Designing a helical minibinder against RecX

This site on RecX, a regulatory protein from a Rhodanobacteraceae bacterium, poses a problem of mixed chemistry. It is mostly helical, with small alanine and threonine side chains lying among glutamates and arginines, so a binder has to cover a low-relief surface while accommodating both kinds of charge. All structures and shifts in binding here come from computation, with no measurement to confirm them.

Target sequence: MRKNKPPLPPRERALGLLSRREHSARELKRKLQQKGVAPDEAGDVVGEMGERDYQSDTRFAESLVRRRALDGYGPLRIRAELASHGIVREAATAAIATAEVDWMLIAKRVFSAKYREIEPADHKERQKRAAWLSARGFDGTAVRAVTRAEVDD

Starting binder: MSREARYEKLFERMEREVLEEARKKGADIEKVEKGLAYYRIALKNLYKRIKGEKDAEKRVRKVIEKLFSYRRSRVRRHKR

Predicted complex (target, then binder):
């Protein structure tokens, strides 16, 4: 097949990436650079994509929240991931809140998938399970409710 | 009266409280206003998506309360 052709222009590459899914500005720039686009040119292309509304950190954040909730992650983990994409706190908060996810239900679902309906053998196992659920990004209220464990403090 | 008017009034009240507090603390007002603009846009998009549903006003109001409850919390932002 014709890889003898010149590489895709950076703009066309960015559009191709965005046609497959939402990208943060940071992620899109990184992918262009990974394909040899100079940092300044990558930044210019990403800026153009944002100006034309082909790229939106808001839409990316909303999409990420939905995907990670389906993967069984809680809002604390999702917030950290959004921050790593350069998504400001308020945008992350808005994306999480407007997703209208029942985080308690997600926590119960992922916990049941991991531990089934098997009671913990002792208090130590119960605390280990709480730590696991906490690490997935659920807050203390959800963790206490699902695991029936004492959470730190 | 209009459901849009009710939730918008709630948001505007919360917005004023945030800005007043920010001014008292000498915070960067432009940055705070940009943050609130994210909330406003997200709420508009949510309402547009659900406005034909029976409980749309209640759902938007609940989201507004969630958006602003984070700011009023004493919970720190570090993990345990």
């Amino acid at each position: 097949m014709r890889k003898n052709k010149p590489p895709l222009p950076p703009r066309e590459r960015a559009l191709g990436l965005l046609s497959r899914r939402e990208h943060s500005a940071r992620e899109l720039k990184r992918k262009l650079q990974q394909k040899g686009v100079a940092p300044d040119e990558a930044g210019d292309v990403v800026g153009e994509m944002g100006e034309r509304d082909y790229q939106s950190d808001t839409r990316f954040a909303e999409s990420l929240v939905r995907r990670r909730a389906l993967d069984g992650y809680g809002p604390l983990r999702i917030r950290a991931e959004l921050a790593s994409h350069g998504i400001v706190r308020e945008a992350a908060t808005a994306a999480i809140a407007t997703a209208e996810v029942d985080w308690m239900l997600i926590a119960k679902r992922v916990f049941s998938a991991k531990y089934r309906e098997i009671e913990p053998a002792d208090h130590k196992e119960r605390q280990k399970r709480a730590a696991w659920l906490s690490a997935r990004g659920f807050d203390g209220t959800a963790v206490r409710a699902v695991t029936r464990a004492e959470v730190d403090d | 009266m209009s459901r849009e008017a009710r939730y918008e009034k709630l948001f505007e009240r919360m917005e004023r409280e945030v800005l007043e507090e920010a001014r008292k603390k000498g915070a960067d007002i432009e940055k705070v206003e940009k943050g609130l603009a994210y909330y406003r846009i997200a709420l508009k998009n949510l309402y547009k998506r659900i406005k034909g549903e029976k409980d749309a006003e209640k759902r938007v109001r609940k989201v507004i309360e969630k958006l602003f409850s984070y700011r009023r919390s004493r919970v720190r932002r570090h993990k345990r």

Each round modifies the reference, meaning the best design so far, and is compared with it. Residues belong to the binder unless labelled as the target's.

Round 1. A42G+R49Q alters two helix 2 residues: A42 grazes target A94 and T98, and R49 hydrogen-bonds to the backbone of target T98. The modelled interface deteriorates sharply, leaving no reliable placement. Glutamine may be too short to reach that backbone, and glycine may loosen the helix.

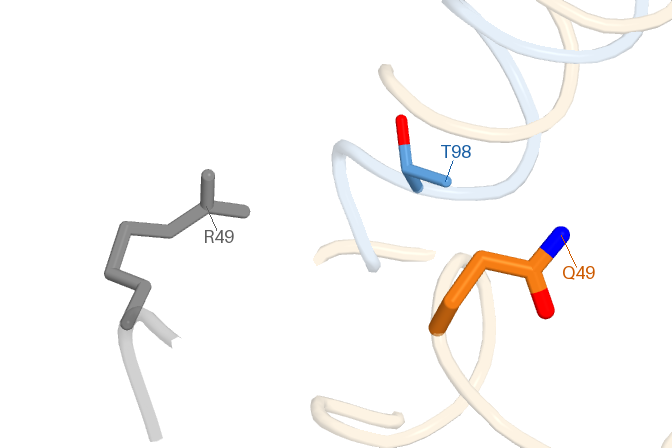
R49Q overlaid on the reference pose near target T98, with the old side chain gray, the new one orange and target residues blue. Each close-up shows one of several predicted models, with close polar atoms joined by dashes; some don't hold up in repeat predictions, and the text doesn't count them.

Round 2. K66E+L67S moves to helix 3, where K66 skims target V101 and L67 rests against target T93, A94 and A97. The variant is far inferior by the score and cannot be docked with confidence. Serine probably leaves that small-residue patch uncovered, though the charge reversal could contribute.

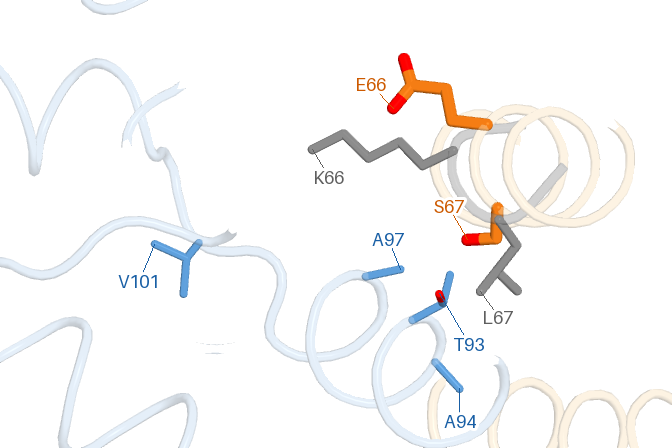
L67S and K66E on the reference pose, with target T93, A94, A97 and V101.

Round 3. R59Y+Y70R replaces the salt-bridge partner of target E100 and a tyrosine that brushes target R79. This is expected to be a much weaker binder, with no dependable pose. Tyrosine cannot supply the lost charge, and the new arginine may be repelled by target R79.

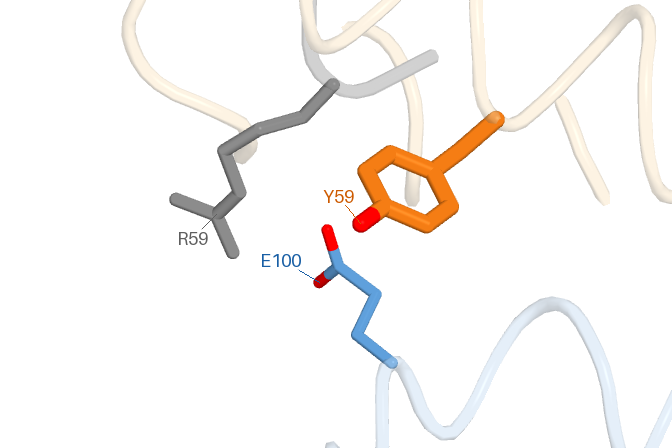
R59Y superimposed on the reference pose beside target E100.

Round 4. A42L+Y70F changes two light contacts, A42 with target A94 and T98, and Y70 with target R79. The modelled interface deteriorates badly and the docking becomes uncertain. Leucine may be too bulky where the helices approach, although the missing tyrosine hydroxyl is not tested separately.

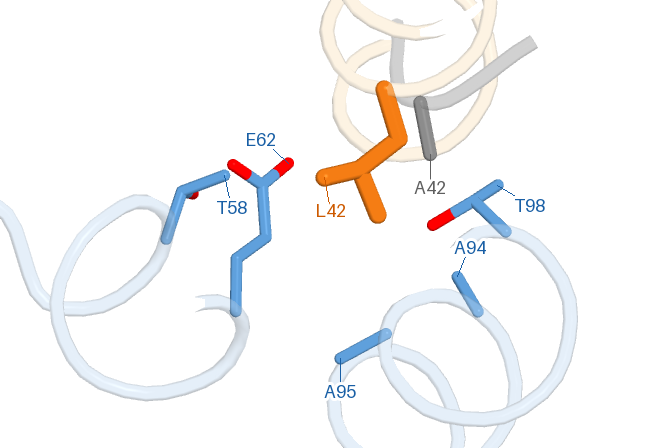
A42L among target T58, E62, A94, A95 and T98.

Round 5. L46R+K66I exchanges the leucine lying against target T98 and the lysine at the fringe of target V101. By the score, the result is greatly inferior. No trustworthy complex emerges, perhaps because a charged side chain is a poor cover for the threonine's methyl group.

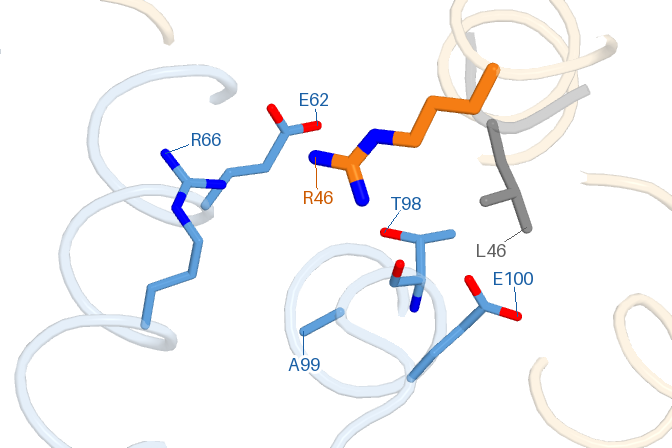
L46R on the reference pose, near target E62, R66, T98 and E100.

Round 6. R59F+K79R again alters the partner of target E100, along with a loop lysine that makes no lasting contact. A much weaker binder is expected, and its position is unresolved. Since K79R is conservative and outside the interface, losing the salt bridge is the likelier cause.

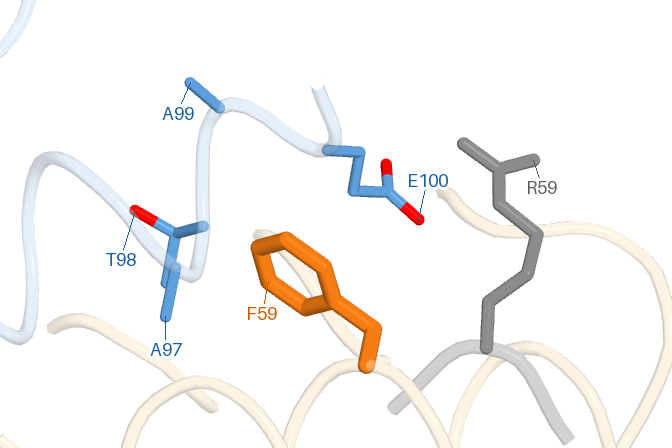
R59F overlaid on the reference pose, with target A97 through E100.

Round 7. Y70T+R77G involves the tyrosine skimming target R79 and a helix 3 arginine with no stable partner. The variant is inferior by the score. Neither new residue holds a contact, so the interface explains little; threonine and glycine may simply support the helix less well.

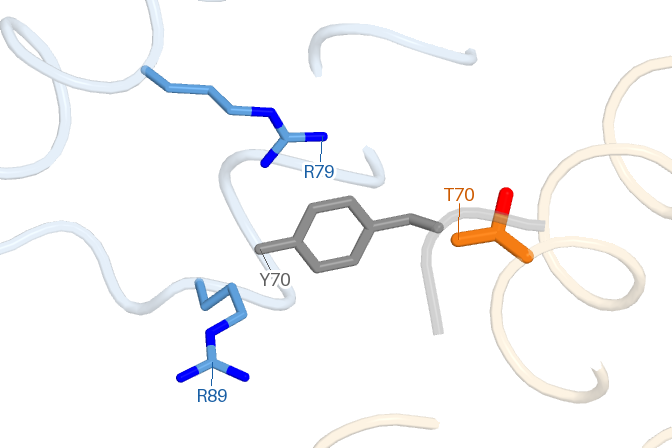
Y70T shown with target R79 and R89.

Round 8. N45R+R74E changes one residue on each of helices 2 and 3, neither in steady contact with the target. The modelled interface improves, and this becomes the reference. R45 lies against target R59 and E62, forming a salt bridge with the latter, while E74 pairs with target R89. Both changes put a complementary charge at the edge of the site, which plausibly explains the gain, though their shares are unknown. In this model A42 also sits against target A94.

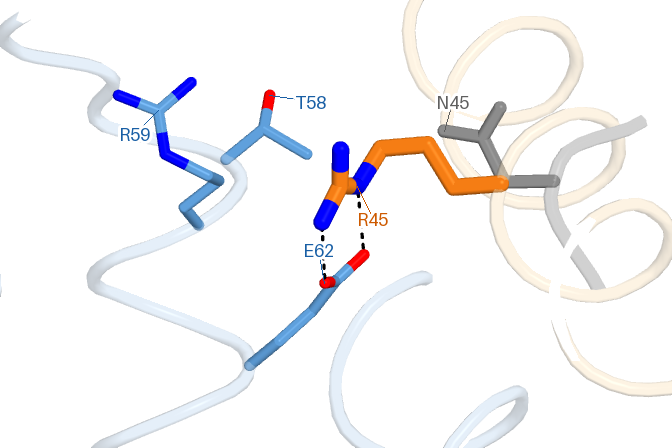
N45R with target T58, R59 and E62.

Round 9. Y39M+R59M replaces the ring resting on target E90 and the arginine that both lies along target E100 and pairs with it. The design is far inferior by the score, without a credible pose. Methionine offers length but neither a flat ring nor a charge, so either loss could matter.

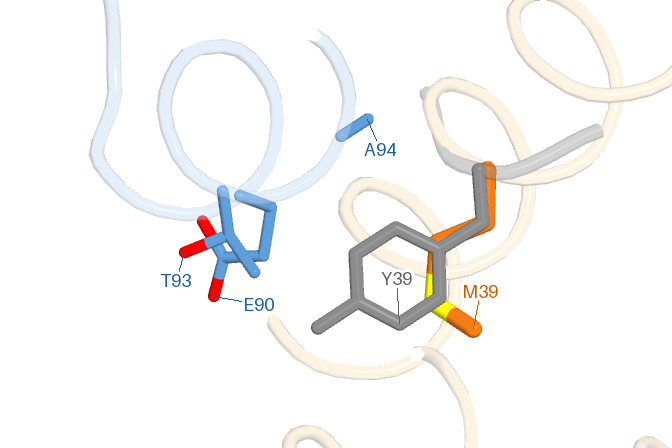
Y39M on the reference pose, facing target E90, T93 and A94.

Round 10. R45K+L46Y alters neighbours: R45 contacts target R59 and bridges to target E62, and L46 covers target T98. This is expected to be a weaker binder. K45 keeps the salt bridge but loses the packing. Y46 retains target T98 and reaches target E100 with a hydrogen bond, while E74 gains a bridge to target R79. However, A42 comes away from target A94, and binder R59 no longer lies along target E100. The added polar contacts apparently do not repay the lost close fit.

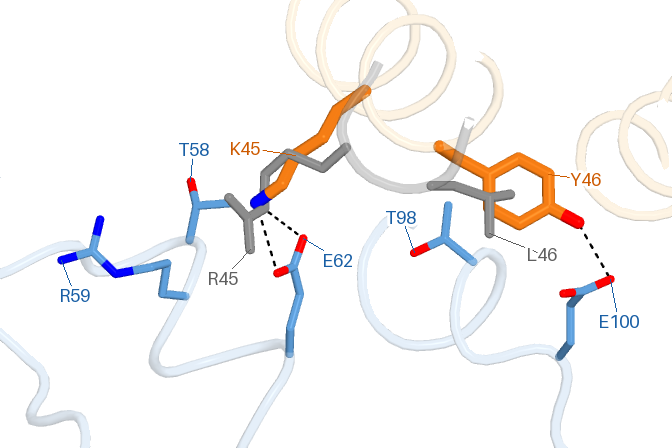
R45K and L46Y with target T58, R59, E62, T98 and E100.

Round 11. L46Y+L67K swaps the leucine on target T98 and the one spanning target T93, A94 and A97. The modelled interface deteriorates severely, and no placement is convincing. Y46 was compatible with a pose in round 10, so suspicion falls on lysine, whose charge would face a largely nonpolar patch.

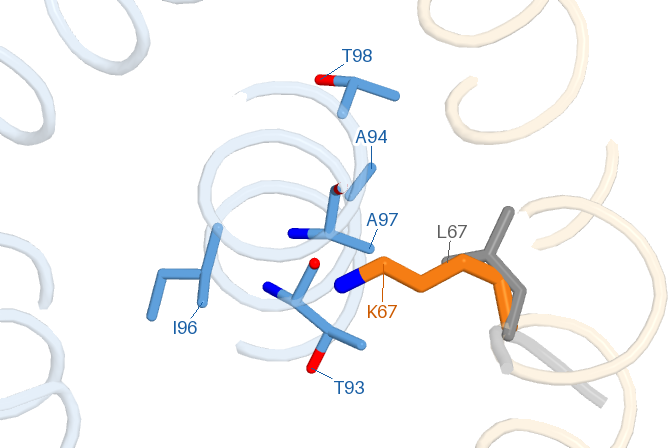
L67K overlaid on the reference pose, with target T93, A94, I96, A97 and T98.

Round 12. Y39E+L67M changes the contact with target E90 and the leucine over target T93, A94 and A97. Expect a much weaker binder, with no settled binding mode. Glutamate probably repels target E90, which makes the milder methionine substitution hard to judge.

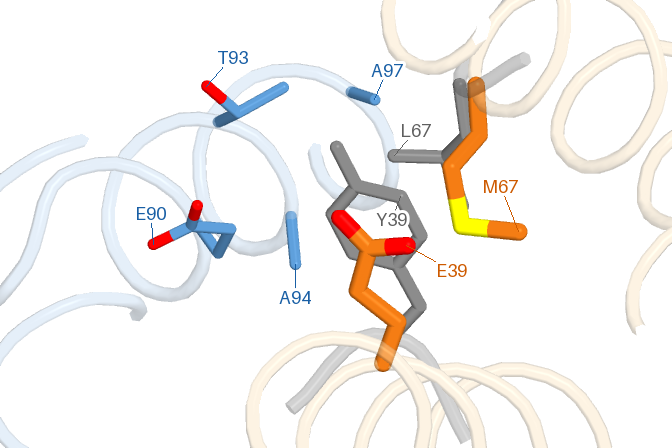
Y39E and L67M on the reference pose, with target E90, T93, A94 and A97.

Round 13. Y39V+L67Y revisits those two residues, which rest on target E90 and on target T93, A94 and A97 respectively. The variant is far inferior by the score, although it keeps a pose. V39 contacts target E90 and A94, while Y67 holds target T93 and A94 but loses A97. Y70 moves onto target I96 and A97, and V63 onto target E100. Meanwhile Y38, A42 and binder R59 lose their packing against target E90, A94 and E100, respectively. The altered side-chain sizes seem to reseat the helices less favorably.

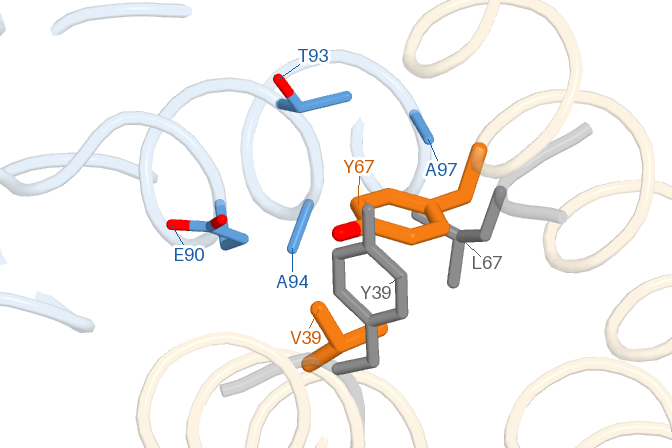
L67Y and Y39V against target E90, T93, A94 and A97.

Round 14. Y39F+R49G removes the hydroxyl from the ring on target E90, and the side chain that hydrogen-bonds to the backbone of target T98. The modelled interface deteriorates greatly, leaving the docking undetermined. Glycine cannot make that bond and may weaken helix 2; this pair alone says little about phenylalanine.

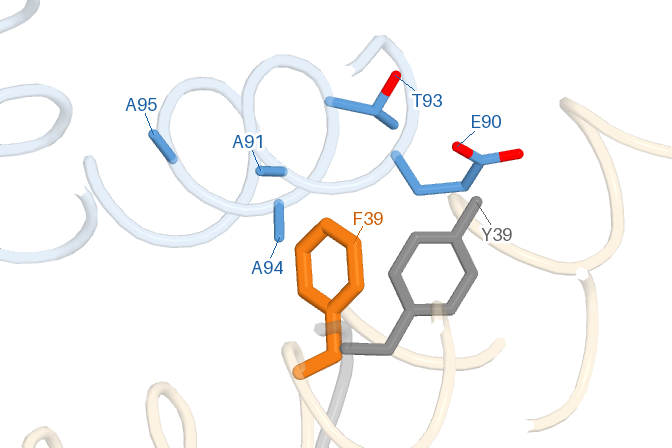
Y39F superimposed on the reference pose, near target E90, A91, T93, A94 and A95.

Round 15. R59L+L67T replaces the partner of target E100 and the leucine covering target T93, A94 and A97. A far weaker binder is expected, and it finds no reliable orientation. Leucine cannot form the salt bridge, and threonine is probably too short to span the patch.

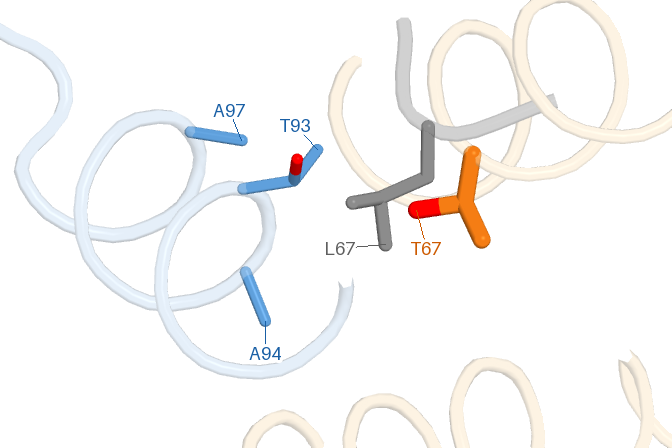
L67T on the reference pose, opposite target T93, A94 and A97.

Round 16. Y39F+R71M changes the ring on target E90 and a helix 3 arginine without a steady contact. The design is superior by the score and is carried forward as the reference. F39 now lies against target A94 as well as E90, and M71 lightly touches target E90. A more nonpolar surface may seat better here, but neither change is isolated. Phenylalanine is evidently tolerated, which points to R49G as the trouble in round 14.

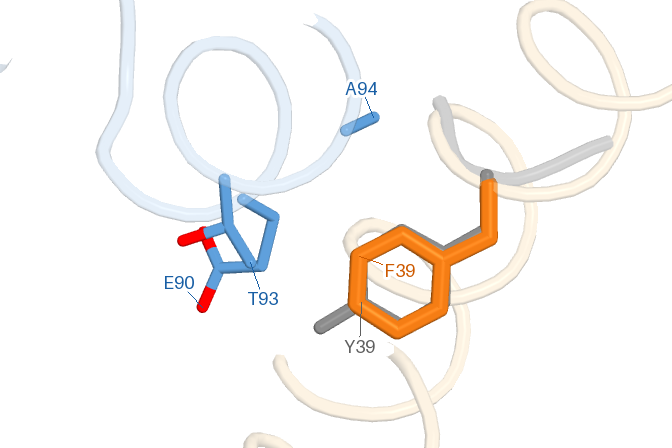
Y39F beside target E90, T93 and A94.

Round 17. F39V+L46E exchanges the ring on target E90 and A94 and the leucine on target T98. The modelled interface deteriorates steeply, with no well-defined complex. Valine offers less surface, and glutamate puts a charge on a nonpolar contact not far from target E100.

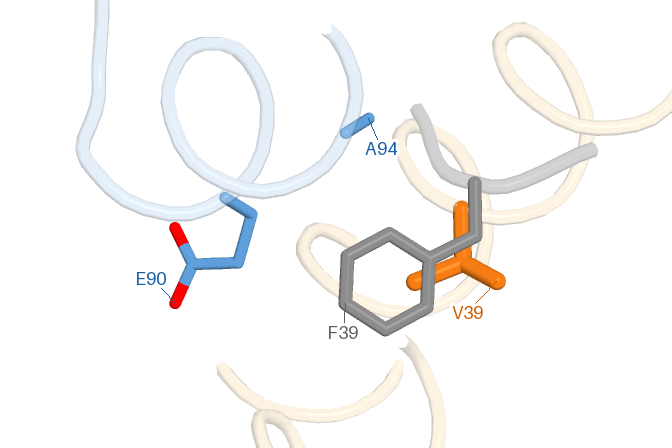
F39V overlaid on the reference pose, with target E90 and A94.

Round 18. A42L+L67H enlarges the alanine against target A94 and replaces the leucine across target T93, A94 and A97. This is expected to be a much weaker binder, and its placement is doubtful. Crowding at 42, as suspected in round 4, or a polar ring at 67 could be responsible.

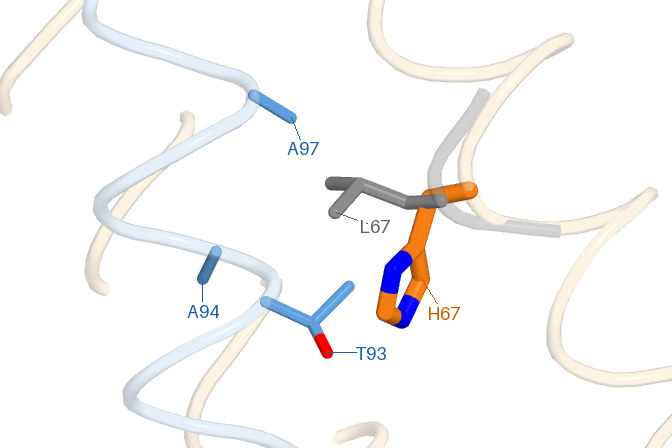
L67H on the reference pose, facing target T93, A94 and A97.

The best design overall is that of round 16, carrying Y39F+N45R+R71M+R74E. It is far superior to the start by the score, and its interface is predicted with confidence.

Final binder: MSREARYEKLFERMEREVLEEARKKGADIEKVEKGLAYFRIALKRLYKRIKGEKDAEKRVRKVIEKLFSYMRSEVRRHKR

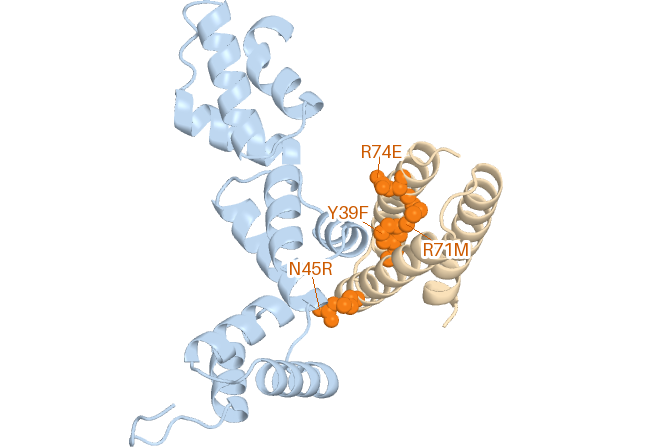
The whole final complex, with the target pale blue, the binder pale orange and side chains that differ from the start as orange spheres.

The predictions favor a close-fitting, mostly nonpolar centre over the target helix running from E90 to T98. That means aromatic rings at 38 and 39, with Y38 on target V88, E90 and A91, and F39 on target E90 and A94. It also means a small alanine at 42, leucines at 46 and 67, and V63 against target A97 and T98. Y70 adds a contact with target T93.

Around that centre, the models favor long polar side chains with specific partners: R45 for target E62, R49 for the backbone of target T98, binder R59 for target E100, and E74 for target R89. R77 remains near the like-charged target R89, though the one variant that removes it, with Y70T, scores worse.

The predictions argue against charge or extra bulk in the centre, an acid facing target E90, glycine in the contacting helices, and giving up the arginines at 49 or 59. Every variant that replaces L67 also fares much worse. Because the changes always come in pairs, these preferences are inferences, firmest where a position recurs with different partners.